Scientist: A binder at this site has to satisfy backbone hydrogen bonds along an exposed strand while fitting the mix of oily and polar side chains around it. The target is a disease resistance protein from Vitis rotundifolia, or possibly one domain of it.

Target sequence: MNVEDKGKRGFISSSMVVSKFDNLHEVHIMSCSKLLKLTWLIYAPSLQLLAVSTCESMEEVIGDHDGAGRASVLEESSVLFSRLTTLQLEGLPKLKSICNWVLPFPSLTMMYVHSCESLTKLPFDSNTAKNSSKKIQAEQSWWEGLQWEDVTTKQSFSPFFMPSEYMDLYQVLGYGC

The starting design is a 70-residue minibinder: MKAKDFLDALFSSENITPEVFRKLAKQYGVTAEEIAEYQEENEAENLKKSRTLYAFELGDFIVQFFKDRN

Modelled complex:
């Protein structure tokens, strides 16, 4: 599974068939100080909720694998996050990227981003804004520092922004509001 | 057995947080390895039935575990 994890065996390995995660809907990753990325999520096409908090070393959510794995990541990415409705990112100071290419996020309705100072670009274009009604709760200063693909994309996402200086922590427990 | 009782207690708590996780792990005397071994015994069932995955740090390890019910 994770290259930095020695306490878990056989469940999440690079050789596992993608269909083995077909029923996974919610993933909660909290306080994993050595965790760098969650690229294995490409094998969880039914994922509806992803909550990642207090992962001090995380640099990307979906990264690239070595060599041949890069092609597999791109092929599997056609359904990546296709059912994701809720994305919660909190306390990820080194997070630079959710993924390195634009994704449609057709089901995304709620996005919470707090204390993610290094995340300055989102995997969105103007088509992403048109797919679904969204709500993006985040600090004003973070929102103002975002680098957008173009002015059209920025304008398309502006109505979704809802300033919030603090994320309600009960969202991290899978509690729906 | 110990790992099962620990997980039952964790999933019965009002909040499933890293703090509660670590407190209960200490209380029940379970290690990251014991939790992982218990999860491996149920791996096939968890992969087919479980809808929720948690990953919290315990000591120097990241422990991944499934909630038993949807």
């Amino acid at each position: 599974m994770n290259v930095e994890d020695k306490g878990k065996r056989g469940f999440i390995s690079s050789s596992m068939v993608v269909s083995k995660f077909d029923n996974l809907h919610e993933v909660h990753i909290m306080s994993c100080s050595k965790l760098l990325k969650l690229t294995w999520l490409i094998y969880a096409p039914s994922l509806q909720l992803l909550a990642v908090s207090t992962c001090e070393s995380m640099e990307e959510v979906i990264g690239d694998h070595d060599g041949a794995g890069r092609a597999s990541v791109l092929e599997e990415s056609s359904v990546l996050f296709s059912r994701l409705t809720t994305l919660q990112l909190e306390g990820l100071p080194k997070l630079k990227s959710i993924c390195n290419w634009v994704l449609p996020f057709p089901s995304l309705t709620m996005m919470y981003v707090h204390s993610c100072e290094s995340l300055t670009k989102l995997p969105f274009d103007s088509n992403t804004a048109k797919n679904s009604s969204k709500k993006i709760q985040a600090e004003q200063s973070w929102w103002e520092g975002l680098q957008w693909e173009d002015v059209t994309t920025k304008q398309s996402f502006s109505p979704f922004f809802m300033p919030s200086e603090y994320m309600d922590l009960y969202q991290v427990l899978g509690y729906g509001c | 057995m110990k790992a099962k009782d620990f997980l039952d207690a964790l999933f019965s708590s009002e909040n499933i947080t890293p703090e509660v996780f670590r407190k209960l792990a200490k209380q029940y005397g379970v290690t990251a390895e014991e939790i992982a071994e218990y999860q491996e015994e149920n791996e096939a069932e968890n992969l087919k039935k479980s809808r929720t995955l948690y990953a919290f740090e315990l000591g120097d390890f990241i422990v991944q575990f499934f909630k038993d019910r949807n």

How does it sit?

Colleague: Every structure and effect here is computed by modelling the interface, and none is measured. Binder residues 51 to 55 pair backbone to backbone with target residues 25 to 30, with a second binder strand and nearby helices adding contacts. Each mutant is compared with the parent sequence, the best binder so far.

Scientist: What does changing alanine 3 to valine do to complex formation?

Colleague: It is predicted to have little effect. Neither side chain at this first-helix position makes a lasting contact with the target, so the parent stays.

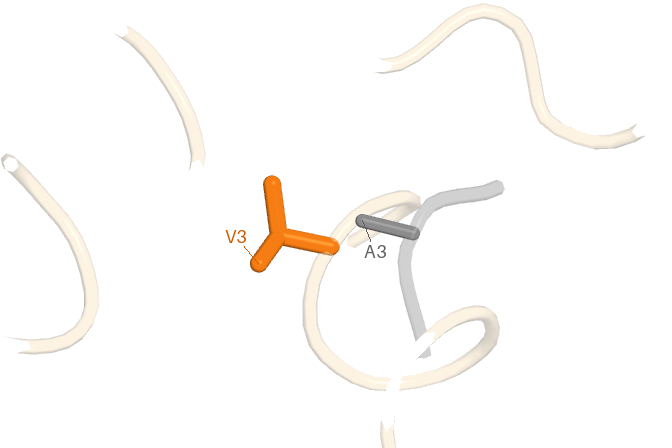
Alanine 3 to valine, with no target residue close enough to draw; close-ups show the old side chain in gray, the new in orange and target residues in blue. The close-ups each come from a single predicted structure, whose polar contacts are dashed; some don't hold up in repeat predictions, and the text doesn't count them.

Scientist: For tighter binding, is it worth synthesizing alanine 36 to leucine, glutamate 40 to histidine and leucine 47 to histidine together?

Colleague: Probably not; predicted binding is about the same. All lie in the third helix. His47 gives up the target's Met16, keeps Phe21 and hydrogen bonds to Ser19, Lys20 and Asp22. Meanwhile, positions 36 and 40 lose touch with the target's Lys8 and Arg9. Gains and losses may cancel, and the parent is kept.

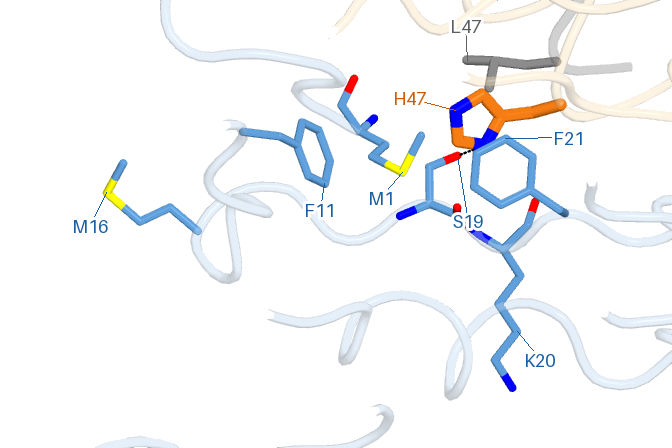
Leucine 47 to histidine, with target Met16, Ser19, Lys20 and Phe21.

Scientist: How does isoleucine 62 to threonine alter the interaction?

Colleague: The predicted interaction is enhanced, making this the parent sequence. In the second strand, Ile62 rests against the target's Cys32 and Leu35; Thr62 keeps only Cys32, while binder Thr17 picks up target Tyr175. Threonine retains the branching that suits a strand, and being smaller and more polar may fit better, though the contacts don't settle why.

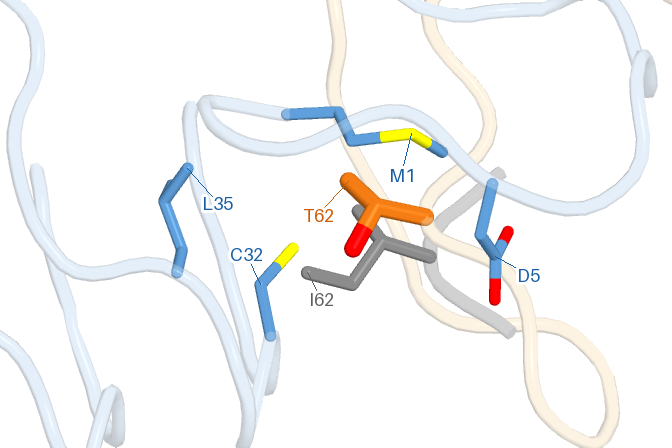
Isoleucine 62 to threonine, with target Cys32 and Leu35.

Scientist: Does a mutant with lysine 49 to tyrosine, arginine 51 to aspartate and glutamate 57 to methionine lose affinity?

Colleague: Yes, predicted affinity falls sharply, with no reliable bound structure, so it is dropped. In the parent, Lys49 only grazes the target's Asn23, loop residue Arg51 lies against and hydrogen bonds to His25, and Glu57 hydrogen bonds to Ser33. Methionine cannot replace those carboxylate bonds, which may matter, but no single substitution can be blamed.

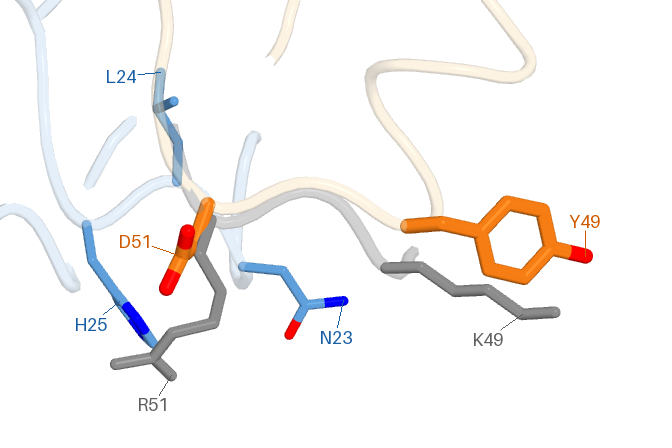
Arginine 51 to aspartate and lysine 49 to tyrosine, with target Asn23, Leu24 and His25.

Scientist: Do alanine 32 to glutamate, alanine 36 to methionine and tyrosine 54 to lysine leave affinity intact?

Colleague: Yes, predicted affinity is roughly intact, and the parent stands. Lys54 leans on the target's His28 as tyrosine does, while positions 32 and 36 still contribute little contact. The binder shifts: its Glu33 forms a salt bridge with target Arg9, and Glu43 and Leu47 reach Phe11 and Trp40, but its Thr17 and Pro18 lose their partners. It looks like an even trade.

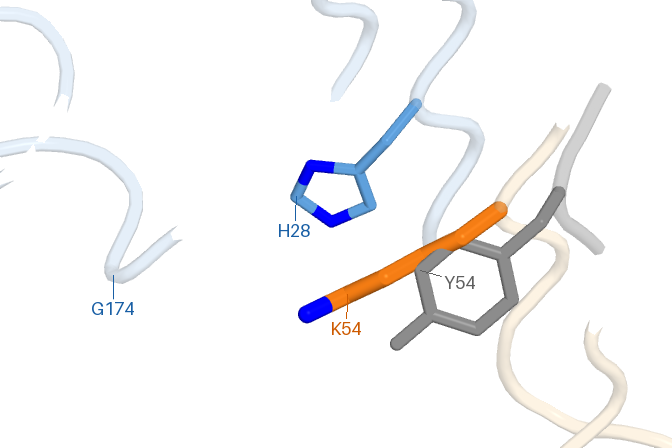
Tyrosine 54 to lysine, with target His28 and Gly174.

Scientist: What happens to complex formation with aspartate 60 to glycine and glutamine 64 to tryptophan?

Colleague: It is predicted to be favoured, and both substitutions enter the parent sequence. Gln64, in the second strand, touches only the target's Phe11; tryptophan nestles among Phe11, Ile12, Ile29, Leu35, Leu38 and Trp40. In the loop, Asp60 merely brushes target Lys34, whereas Gly60 makes a backbone hydrogen bond to it. Hydrophobic burial and a more flexible turn could both help, despite lost contacts with target Ser31 and Val27.

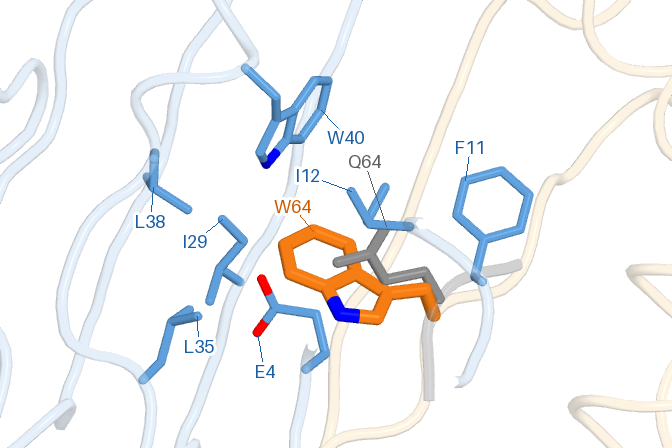
Glutamine 64 to tryptophan, with target Phe11, Ile12, Ile29, Leu35, Leu38 and Trp40.

Scientist: Would proline 18 to lysine, phenylalanine 56 to tyrosine and threonine 62 to histidine be worth making?

Colleague: No, that mutant is predicted to bind far worse and is set aside. Lys18 swaps packing on the target's Met30 for a hydrogen bond to Ser31, Tyr56 stays on Met30, and His62 extends beyond Cys32 to Lys34 and Leu35. But the binder moves, and its Leu53, Trp64 and Phe66 lose Leu24, Leu35 and Phe21, respectively. The new contacts seem a poor exchange for that packing.

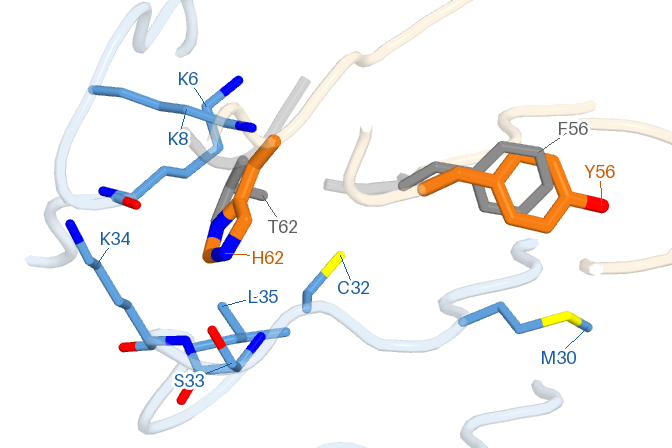
Threonine 62 to histidine and phenylalanine 56 to tyrosine, with target Met30, Cys32, Lys34 and Leu35.

Scientist: How do leucine 47 to isoleucine and glutamate 57 to lysine affect the interaction?

Colleague: It is greatly diminished in the prediction, with no dependable placement of the binder, so the parent remains. Leu47 normally covers the target's Met16 and Phe21, and isoleucine suits a helix less well. Lys57 replaces the carboxylate that bonds to target Ser33 with a positive charge near Lys34. Either could contribute.

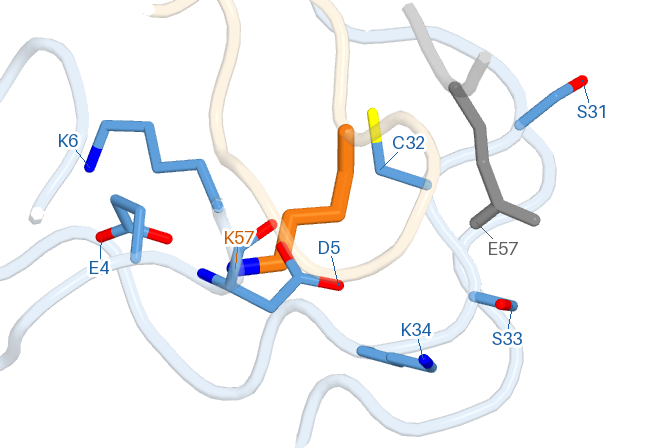
Glutamate 57 to lysine, overlaid on the parent's pose, with target Lys6, Ser33 and Lys34.

Scientist: Is affinity lost with glutamate 37 to phenylalanine, threonine 62 to isoleucine and phenylalanine 66 to methionine?

Colleague: Yes, a large loss is predicted, and none is kept. Position 37 has no stable target contact either way. Met66 abandons the target's Phe11 and Phe21, where the binder's ring sits in the parent. Ile62 regains target Leu35, but Trp64 loses it, and Gly60 loses its hydrogen bond. As with histidine, a larger residue at 62 may compete with Trp64, though the missing ring could matter as much.

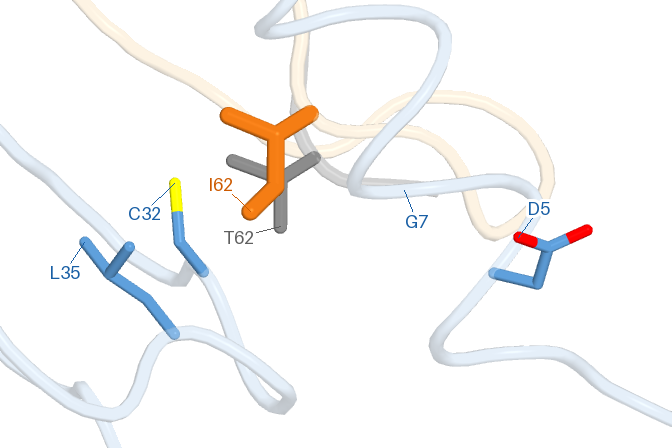
Threonine 62 to isoleucine, with target Cys32 and Leu35.

Scientist: Does affinity survive tyrosine 54 to histidine, phenylalanine 56 to valine and glycine 60 to threonine?

Colleague: No, predicted affinity drops steeply, no convincing complex emerges, and the parent stays. Tyr54 and Phe56 ordinarily lie on the target's His28 and Met30, and Gly60 bonds to Lys34. Valine offers less surface and threonine restricts the turn, but their effects can't be separated from histidine's.

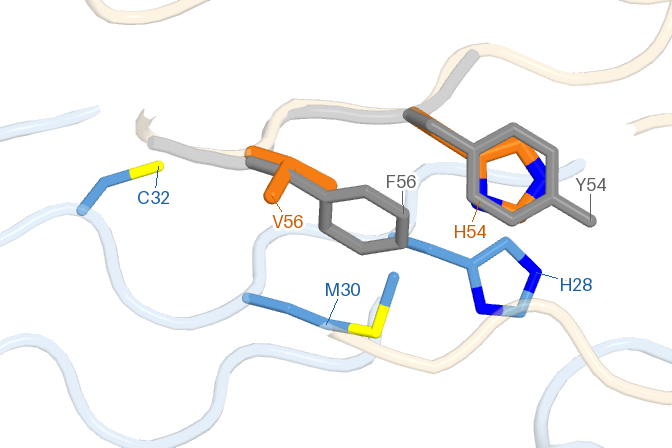
Tyrosine 54 to histidine and phenylalanine 56 to valine, with target His28, Met30 and Cys32.

Scientist: What about complex formation with glutamate 40 to lysine, leucine 47 to glycine and tryptophan 64 to valine?

Colleague: It is predicted to be strongly disfavoured, so these are discarded. Val64 loses all of tryptophan's hydrophobic partners, Gly47 leaves the target's Met16 and Phe21, and Lys40 now meets Glu4. The binder shifts, and its Phe66 comes off Phe11 and Phe21. New hydrogen bonds to target Asn23 and His25 apparently cannot repay the lost burial.

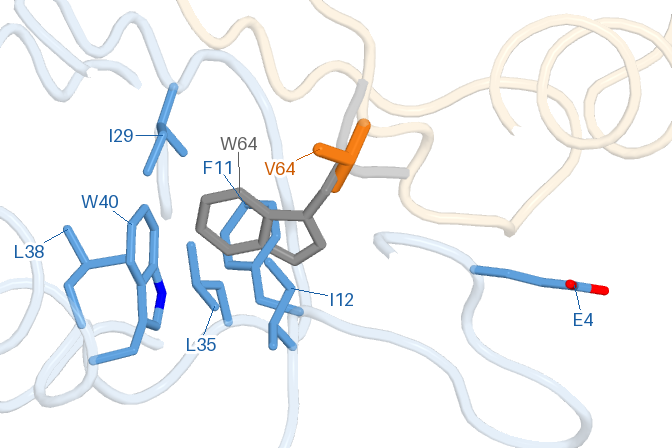
Tryptophan 64 to valine, with target Phe11, Ile12, Ile29, Leu35, Leu38 and Trp40.

Scientist: Is arginine 51 to lysine worth synthesizing?

Colleague: Probably not; modelled binding hardly changes, so arginine stays. Lysine keeps the backbone pairing with the target's His25 and Glu26 and still lies against His25. Arginine's extra hydrogen bond to His25 therefore seems dispensable.

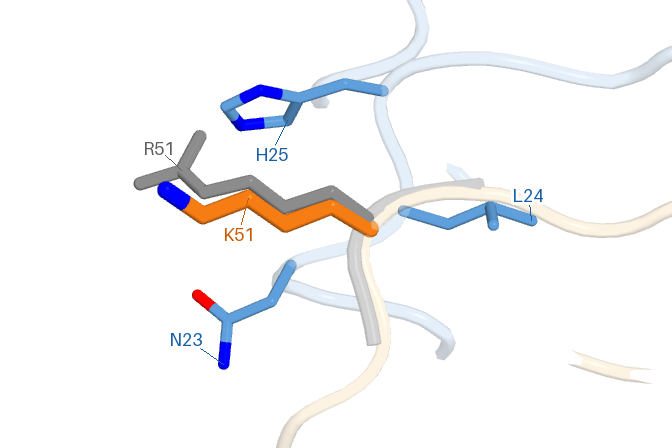
Arginine 51 to lysine, with target Asn23, Leu24 and His25.

Scientist: How does phenylalanine 56 to proline change the interaction?

Colleague: The modelled interaction is severely weakened, with no trustworthy bound arrangement, and phenylalanine is retained. Proline removes the ring resting on the target's Met30. It also lacks an amide hydrogen and constrains the backbone, probably distorting the pairing strand.

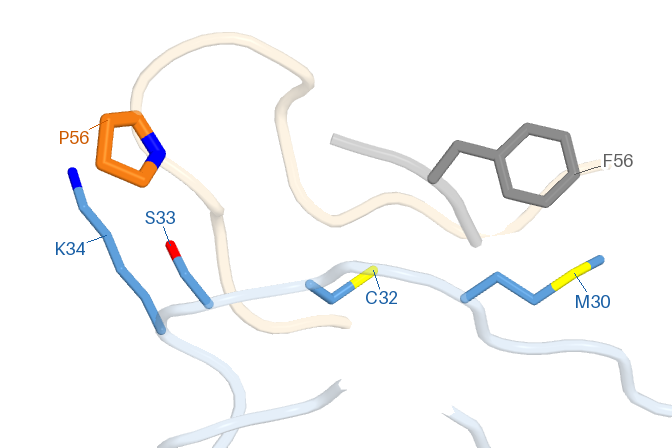
Phenylalanine 56 to proline, overlaid on the parent's pose, with target Met30, Cys32 and Ser33.

Scientist: Does glutamate 33 to isoleucine cost affinity?

Colleague: Yes, heavily in the prediction, which finds no credible complex, so the parent is unchanged. Glu33 makes no persistent target contact in the parent, so contacts don't explain this. A branched, oily residue might unsettle the third helix.

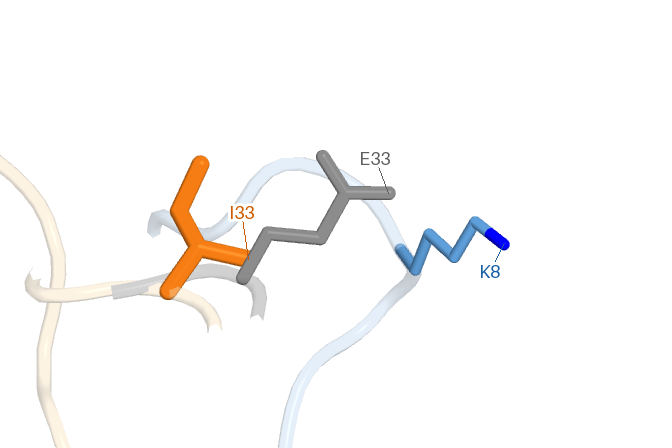
Glutamate 33 to isoleucine, overlaid on the parent's pose, with target Lys8.

Scientist: Do glutamate 33 to glutamine, glutamate 37 to aspartate and glutamate 43 to leucine leave affinity intact?

Colleague: Predicted affinity actually increases, and all are adopted. Along the third helix, Gln33 skims the target's Arg9, Asp37 stays out of contact, and position 43 moves from Met16 to Phe11. Binder Pro18 also regains target Ser31. Leucine suits an aromatic neighbour better than a carboxylate does, a plausible contribution, though it isn't isolated.

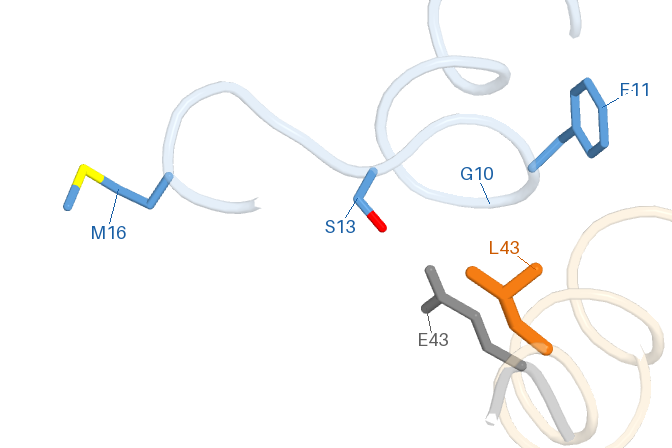
Glutamate 43 to leucine, with target Phe11 and Met16.

Scientist: Which design comes out best overall?

Colleague: That mutant, carrying Gln33, Asp37, Leu43, Gly60, Thr62 and Trp64. Its interface is confidently modelled, and it is predicted to bind far better than the starting design.

Its sequence is: MKAKDFLDALFSSENITPEVFRKLAKQYGVTAQEIADYQEENLAENLKKSRTLYAFELGGFTVWFFKDRN

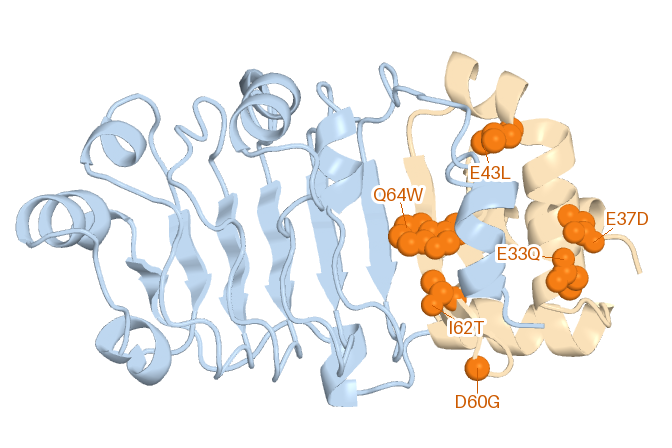
The final complex, with the target pale blue, the binder pale orange and side chains that differ from the start as orange spheres.

Scientist: So what does this target want from a binder?

Colleague: The predictions favour backbone pairing through binder positions 51, 53 and 55, with a ring at 56 over the target's Met30 and Glu57 bonding to Ser33. They favour substantial hydrophobic side chains, namely Leu43, Leu47, Leu53, Trp64 and Phe66, across the surface formed by target Phe11, Phe21, Ile29, Leu35 and Trp40. Glycine at 60 and a small threonine at 62 accompany that packing. Lysine is tolerated at 51 and, in one combination, at 54.

They argue against proline at 56 and isoleucine at 33. Less certainly, since these substitutions come in groups, they warn against replacing Glu57, enlarging Thr62, or giving up the rings at 64 and 66.